Q: The target is a DUF5666 domain-containing protein from unclassified Hyphomicrobium.

Target sequence: MRQLLQRSARLAILIAGNATASTAHHTYVKKYDSAKKLTLSGTVENVRFSNPHIFFTLETAKGSWTIETESIAVAKAKGLTTTHLKSGAKATVTGWPARGGGAELGLATISFPGGPSVSMRGTAR

Starting minibinder sequence: MTIKEFVELIKKSGVFAVVEYDDDPDSDDDYVEIWLYDPDSDGNYLSFAIPRGMELPDEFKFKAYINDDTEYEFLAKREEIDGETYFVLTLIPQ

Folding the sequences together gives this model.
């Protein structure tokens, strides 16, 4: 009885789709340089609203930046949704650049003109 | 009940593996992210976030995600069966 009840609840949860466990969380501190914080403004493009972390491109006057955020669950809990994070949206971000000089940024904050401001992380840690 | 106790009761049920959670009280993250894995499926993971340090009741709802912005709502309920305590997760129909 107990095992059948548990299996029935499990079957009710299983839905199509794959997500890799958040293996990237252990590499965040190594990837981004906490000594440097940047502010970038531009146009949102190429949104990957997926796990284990949401990514998008910010097209700035000086080039394209790959912006790493959080998982879907964490991002939504902090107020980042596809209502505002979509291709063509103007945004201003702050965050930490990747070590080694690539145009990659770990997101600290994002704001949309006339829309929300979202605090994603307080530190690069 | 603490988040740690909640996770231990989910592990005890044997329905899901808890793949990862960070319960470090010194973490700067406002949320504890919990990933559940069904070992009998082709890598289906279910993730949700709980405010760090939150005391959890014996029955509550949470919103979880697999790999897009499709939202799944679950009822988490503490149950005792033959003197053993479990947390049972049930998908709420929409």
């Amino acid at each position: 009885m107990r095992q059948l009840l548990q299996r029935s609840a499990r079957l009710a949860i299983l839905i199509a789709g794959n997500a890799t466990a958040s293996t990237a969380h252990h590499t965040y501190v190594k990837k981004y340089d906490s000594a440097k914080k940047l502010t970038l403004s531009g146009t949102v493009e190429n949104v990957r609203f997926s796990n284990p972390h949401i990514f998008f491109t910010l097209e700035t006057a000086k080039g394209s930046w790959t912006i790493e955020t959080e998982s879907i669950a964490v991002a939504k809990a902090k107020g980042l949704t596809t209502t505002h994070l979509k291709s063509g949206a103007k945004a201003t971000v702050t965050g930490w650049p990747a070590r080694g000089g690539g145009a990659e940024l770990g997101l600290a904050t994002i704001s949309f003109p006339g829309g929300p401001s979202v605090s994603m992380r307080g530190t690069a840690r | 009940m603490t988040i740690k106790e909640f996770v231990e009761l989910i592990k005890k049920s044997g329905v899901f593996a808890v793949v990862e959670y960070d319960d470090d009280p010194d973490s700067d993250d406002d949320y504890v992210e919990i990933w559940l894995y069904d070992p009998d499926s082709d890598g289906n993971y279910l993730s949700f976030a709980i405010p760090r340090g939150m005391e959890l009741p014996d029955e509550f709802k949470f919103k979880a995600y697999i790999n897009d912005d499709t939202e799944y709502e679950f009822l988490a309920k503490r149950e005792e069966i033959d003197g053993e305590t479990y947390f049972v997760l049930t998908l709420i129909p929409q």

Every structure here, and every gain, loss or lack of change, is computed rather than measured. How does the binder fare with S13A+N44T+E84L?

A: Predicted binding is far weaker than for the starting sequence, which remains the working design. Of the three binder residues, only Asn44, in a loop, has a steady contact: a hydrogen bond to the backbone of target Ile15. A branched threonine may be unable to make that bond, but the variant cannot be placed reliably on the target, so this is an inference.

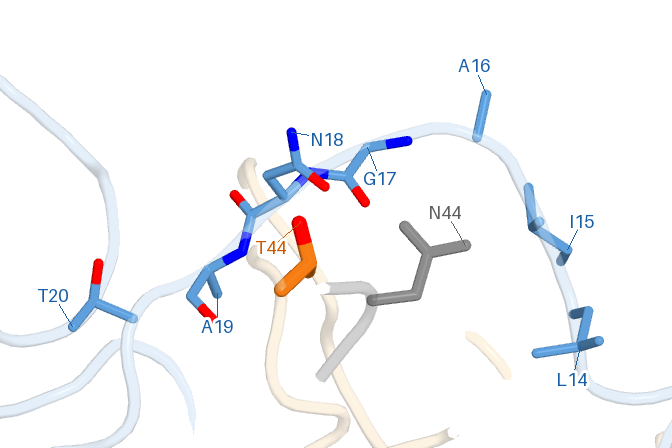
N44T is overlaid on the earlier pose, with the old side chain gray, the new one orange and target residues, including Ile15 and Ala16, blue. The close-ups each come from a single predicted structure, whose polar contacts are dashed; some don't hold up in repeat predictions, and the text doesn't count them.

Q: What about I81Q+L89I?

A: This variant scores far below the working design and has no dependable binding position. Both sites lie in binder strands, where Ile81 makes no lasting target contact and Leu89 only grazes target Ala9. The contacts do not explain so large a loss.

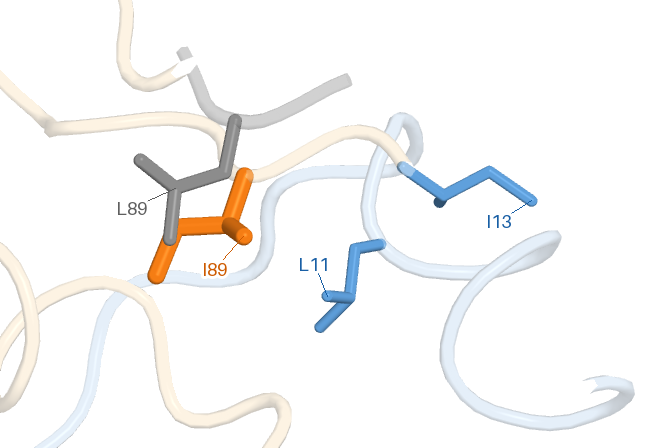
Binder substitution L89I is shown with target Leu11 and Ile13.

Q: What happens with L46R+Y86F?

A: The pair is expected to hurt badly. Binder Leu46, in the third strand, lightly brushes target Ile13, while binder Tyr86, in the sixth, has no steady partner. A charged arginine may sit poorly in a nonpolar spot, though the new complex is too uncertain to show it.

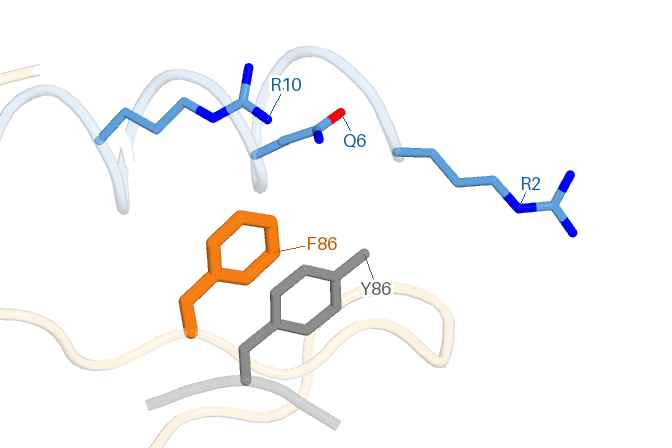
Binder substitution Y86F appears with target Arg2, Gln6 and Arg10.

Q: And E20T+G43H+N67K?

A: Predicted affinity is much lower. Beforehand, binder Glu20 rests against target Ser22 and binder Asn67 against target Ala19, while the binder's loop residue Gly43 has no regular contact. The substitutions remove a negative charge, add a positive one and replace a flexible glycine. Any of these could matter, and no clear bound arrangement emerges.

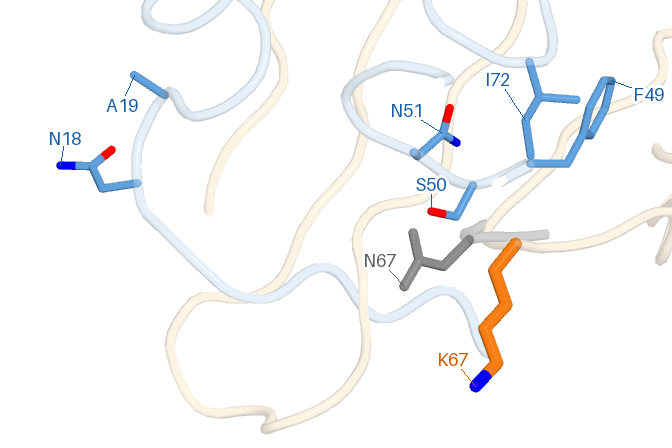
Binder substitution N67K is drawn with target Ala19, Phe49 and Asn51.

Q: How does S13N+I81W+L89F compare?

A: It is predicted to be very harmful, and its placement is unresolved. Binder Ser13, in the helix, and Ile81 have no steady hold on the target, and binder Leu89 only skims target Ala9. Two larger aromatic side chains might disturb the binder's own packing, but the interface offers little explanation.

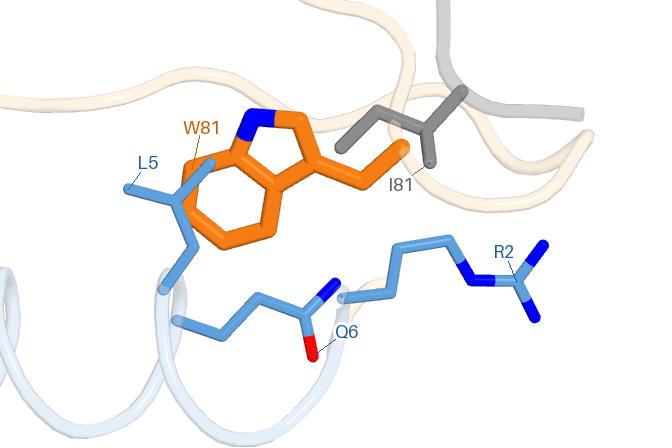
Binder substitution I81W is overlaid on the earlier pose with target Arg2, Leu5 and Gln6.

Q: What does D38E+A49S+Y65N do?

A: It makes predicted binding much weaker. In the working design, binder Asp38 meets target Leu14. Two binder strand residues lie against a target helix, Ala49 at target Ala73 and Val74, and Tyr65 at target Ile72, Ala73 and Lys76. Small polar replacements plausibly cover this largely nonpolar patch less well, although the variant's own contacts cannot be assigned.

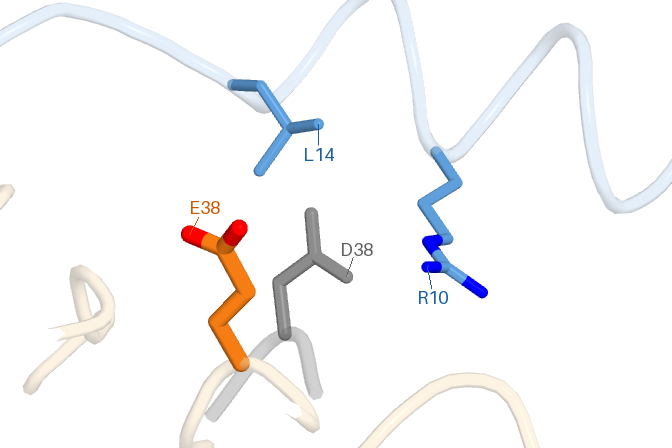
Binder substitution D38E is superimposed on the earlier pose with target Arg10 and Leu14.

Q: What is the result for D29E+L46P+E84D?

A: It scores far below the working design. Binder Glu29 behaves like the aspartate it replaces, forming a salt bridge with target Arg121 while sitting near the like-charged target Glu70. Binder position 84 still has no steady contact, and Pro46 loses leucine's faint touch on target Ile13. The binder shifts, bringing its Trp35 against target Ser71. Proline lacks the backbone hydrogen used in strand pairing, so a distorted third strand is one possible cause.

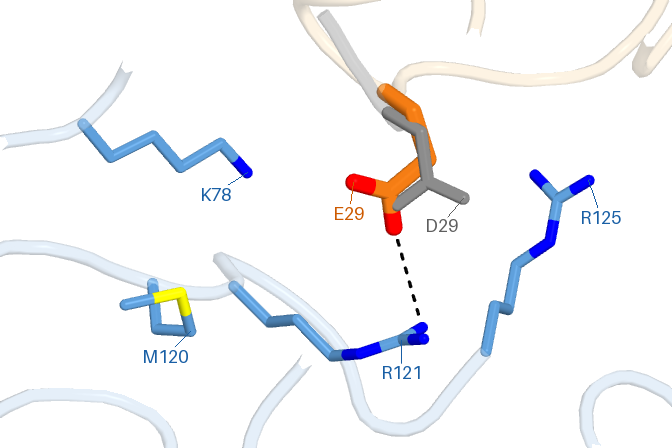
Binder substitution D29E is shown with target Lys78, Arg121 and Arg125.

Q: How about D29Q+N44V+D68I?

A: Predicted affinity falls sharply, and no trustworthy complex results. All three sites are in binder loops. Glutamine cannot keep binder Asp29's salt bridge to target Arg121, and a valine side chain cannot hydrogen bond to the backbone of target Ile15. Binder Asp68 has only marginal contact with target Phe49 and Ile72. Lost polar interactions could account for the drop.

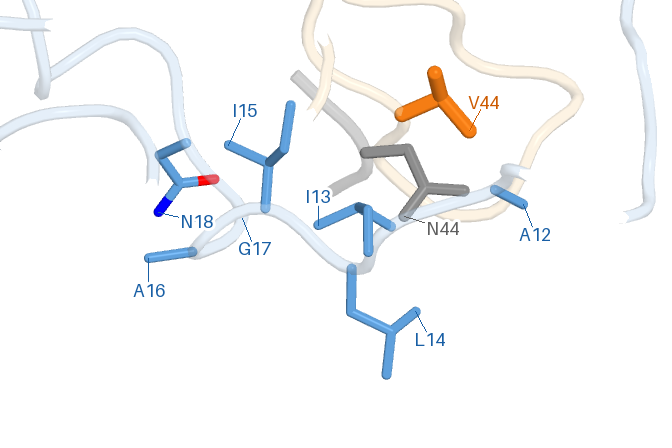
Binder substitution N44V appears with the target stretch from Ala12 to Asn18.

Q: What comes of W35L+D40E+L91I?

A: This set is expected to hurt a great deal. Binder Trp35, in the second strand, spans target Ser22, Asn51 and Pro52, a surface that leucine is probably too small to cover. Binder Leu91 also contacts target Ala12, and binder Asp40 just reaches target Arg7 and Arg10. The variant's position is uncertain, and no single substitution can be blamed.

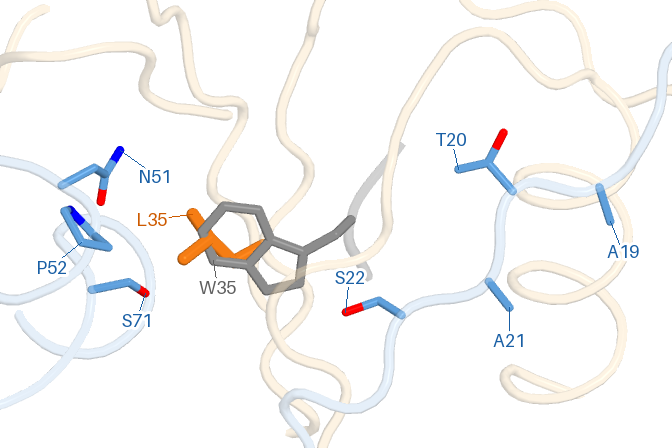
Binder substitution W35L is drawn with target Ser22, Asn51 and Pro52.

Q: And D69G+D82S+Y86H?

A: Predicted binding is weaker, though the loss is less severe than the earlier ones. Binder Asp69 leans from a loop onto target Phe49, whereas glycine, in a shifted complex, only grazes target Ile72. Binder positions 82 and 86 have no steady target contact before or after. Removing the side chain at 69 may both cost packing and loosen the loop.

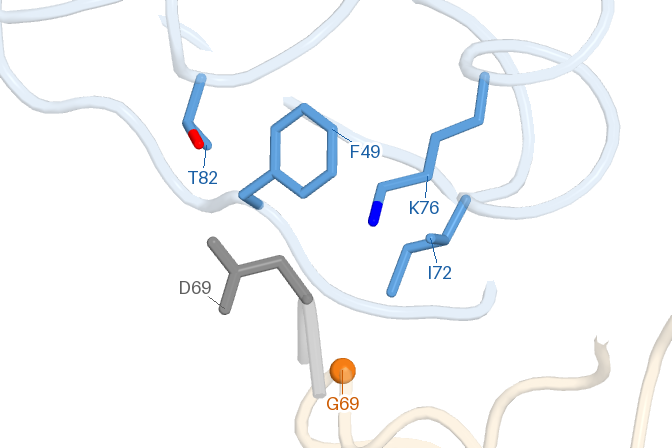
Binder substitution D69G is shown with target Phe49, Ile72, Lys76 and Thr82.

Q: Where does E33D+D40E+Y65L land?

A: It scores far below the working design, without a well-defined way of binding. Binder Glu33, in the second strand, hydrogen bonds to target Ser71 and lies against target Val74. Aspartate keeps the charge but is one carbon shorter and may not reach. Leucine also removes binder Tyr65's ring from the target helix, while D40E lengthens a side chain at the fringe of the interface.

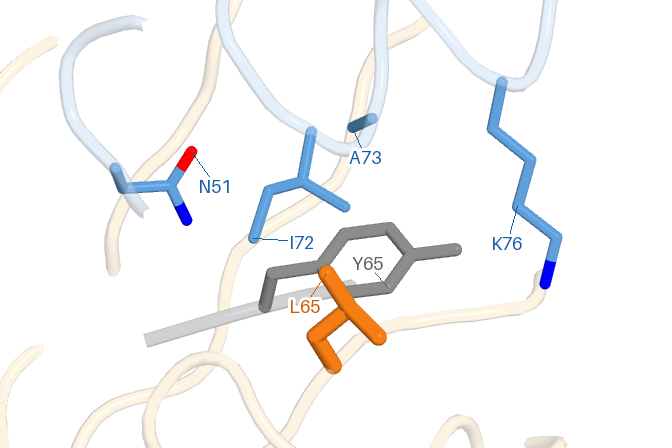
Binder substitution Y65L is overlaid on the earlier pose with target Asn51, Ile72, Ala73 and Lys76.

Q: What is the effect of S13E+G43E?

A: The pair is predicted to be strongly harmful. Neither binder Ser13 nor Gly43 engages the target steadily, and the variant cannot be positioned with any certainty. Added negative charge or lost loop flexibility might contribute, but the contacts leave this result unexplained.

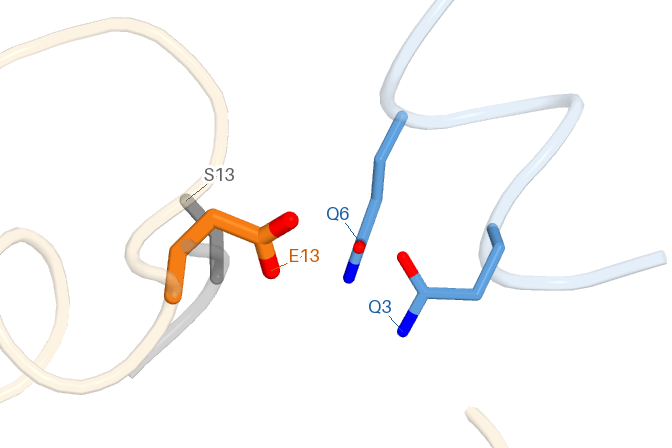
Binder substitution S13E is superimposed on the earlier pose with target Gln3 and Gln6.

Q: How does D29W+Y72N+D82Q fare?

A: Its predicted affinity is far lower, and its bound arrangement is unclear. Tryptophan removes the charge that pairs binder Asp29 with target Arg121. Asparagine replaces binder Tyr72, a fifth-strand aromatic that sits against target Ile15. Either loss could matter, whereas binder Asp82 has no regular target partner to lose.

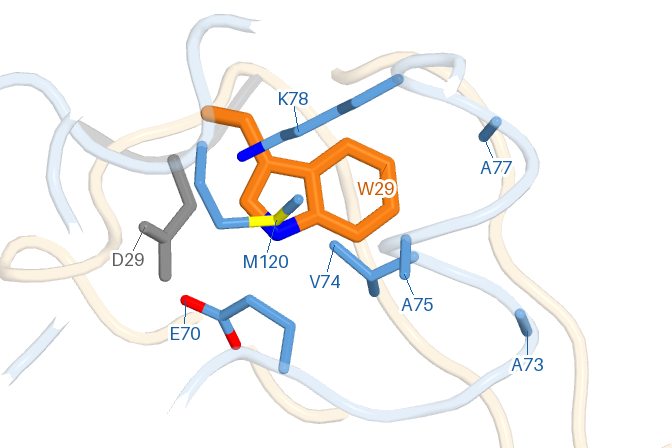
Binder substitution D29W is overlaid on the earlier pose with target Glu70, Val74 and Lys78.

Q: What about F16W+D40Q+I66M?

A: This variant is predicted to be helpful and becomes the working design. All three sites are in binder loops. Trp16 keeps phenylalanine's contact with target Ile13 but not with Arg10, and Gln40 gives up aspartate's faint contacts with target Arg7 and Arg10. Binder Met66 lies against target Ala16 instead of Ile15 and retains the backbone hydrogen bond to target Asn51.

The binder also shifts, and its Asp69 gains a salt bridge to target Lys76. The benefit may come from this reseating, but it cannot be credited to one substitution.

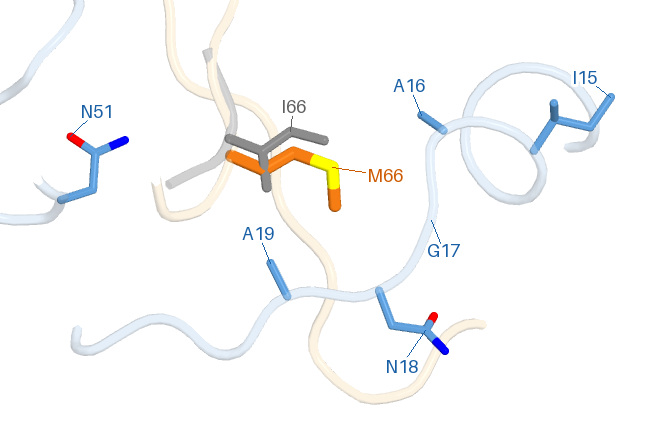
Binder substitution I66M appears with target Ile15, Ala16 and Asn51.

Q: What happens with L46M+S47N+D69F?

A: Predicted binding is much weaker than for the new working design, so these substitutions are dropped. Locally, contacts grow. Binder Asn47 hydrogen bonds to target Ser71 and the Ala73 backbone, where serine makes only glancing contact. Binder Phe69 spreads over target Phe49, Ile72, Lys76, Thr81 and Thr82, and binder Met46 brushes target Asn51 instead of Ile13.

However, the salt bridge to target Lys76 is gone and the binder moves. Its Tyr31 loses a hydrogen bond to the backbone of target Ala77, its Met66 and Asn67 lose backbone bonds to target Asn51, and its Glu33 approaches the like-charged target Glu70. These costs seem to outweigh the gains, even with binder Tyr65 now bonding to target Asn51 and binder Trp35 reaching target Ser71.

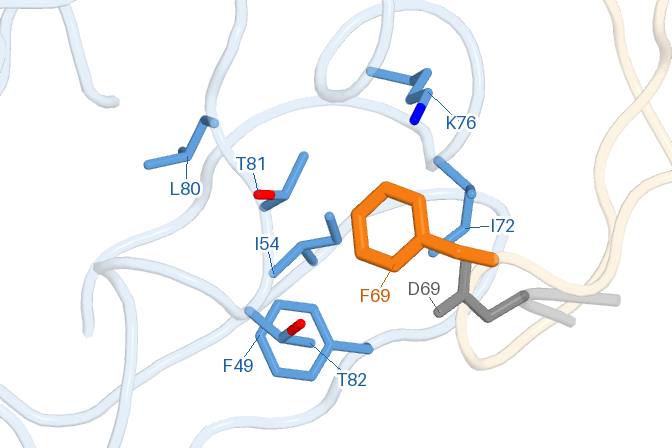
Binder substitution D69F is drawn with target Phe49, Ile72, Lys76, Thr81 and Thr82.

Q: And A49V+I81V?

A: Predicted affinity is higher, and both substitutions join the working design. Binder Val49 meets target Ala73 and Val74, as alanine does, and its extra nonpolar bulk may fit that helix surface more snugly. Binder Ile81, which by now contacts target Leu5, loses that contact as valine. The complex adjusts, bringing binder Trp35 against target Ala21. Better packing at position 49 is a reasonable guess, but neither substitution is tested alone.

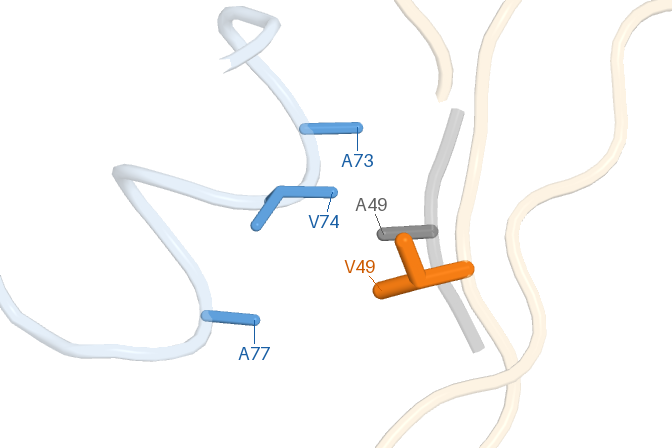
Binder substitution A49V is shown with target Ala73, Val74 and Ala77.

Q: How does E33D+N44L+Y65Q compare?

A: It is expected to hurt severely and is not kept. In the working design, binder Glu33 hydrogen bonds to target Ser71, binder Asn44 now touches target Ile13 and bonds to its backbone, and binder Tyr65 covers target Ile72, Ala73 and Lys76. A shorter acid, a nonpolar leucine and a missing ring could weaken each site in turn, though no reliable complex is available to confirm it.

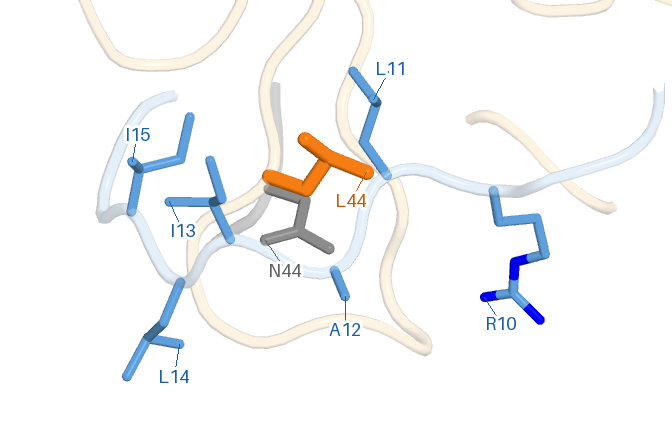
Binder substitution N44L is superimposed on the earlier pose with target Ile13, Leu14 and Ile15.

Q: Which design scores best overall?

A: The one carrying F16W+D40Q+A49V+I66M+I81V. Its predicted binding is stronger than that of the starting design, and its interface is modelled with confidence.

Final sequence: MTIKEFVELIKKSGVWAVVEYDDDPDSDDDYVEIWLYDPQSDGNYLSFVIPRGMELPDEFKFKAYMNDDTEYEFLAKREEVDGETYFVLTLIPQ

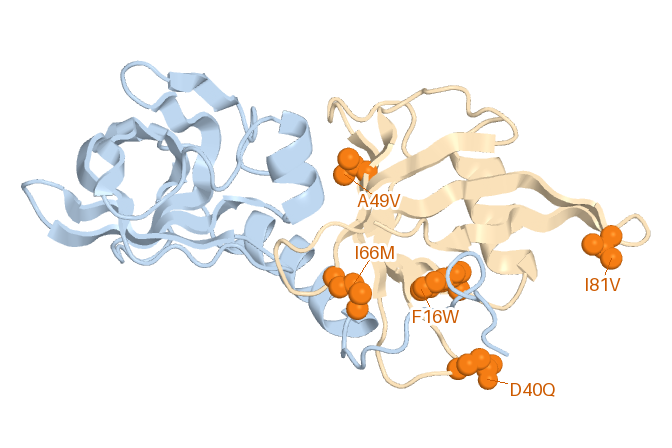
The whole final complex shows the target in pale blue and the binder in pale orange, with side chains that differ from the start as orange spheres.

Q: What does this target want from a binder?

A: The predictions favor nonpolar and aromatic cover for the target helix from Ile72 to Lys78, supplied by binder Tyr31, Val49 and Tyr65. They also favor a broad ring at binder position 35, over target Asn51 and Pro52, and a flexible nonpolar residue such as binder Met66 beside target Ile13.

Around that packing, they favor polar groups with the reach to form hydrogen bonds: binder Glu33 to target Ser71, binder Asn44 and Tyr31 to the target backbone, and the backbone of binder Met66 and Asn67 to target Asn51. Acidic loop residues complete the interface, with binder Asp28, Asp38 and Asp69 pairing with target Arg125, Arg10 and Lys76, respectively.

The predictions disfavor variants that shrink binder Glu33, Trp35 or Tyr65, replace its Asn44 or Asp69, or put proline in its third strand. Extra contact appears to be a poor trade when existing hydrogen bonds and a salt bridge are lost, and even positions with little target contact are not reliably harmless to change. Because every variant combines substitutions, each preference at a single position remains an inference.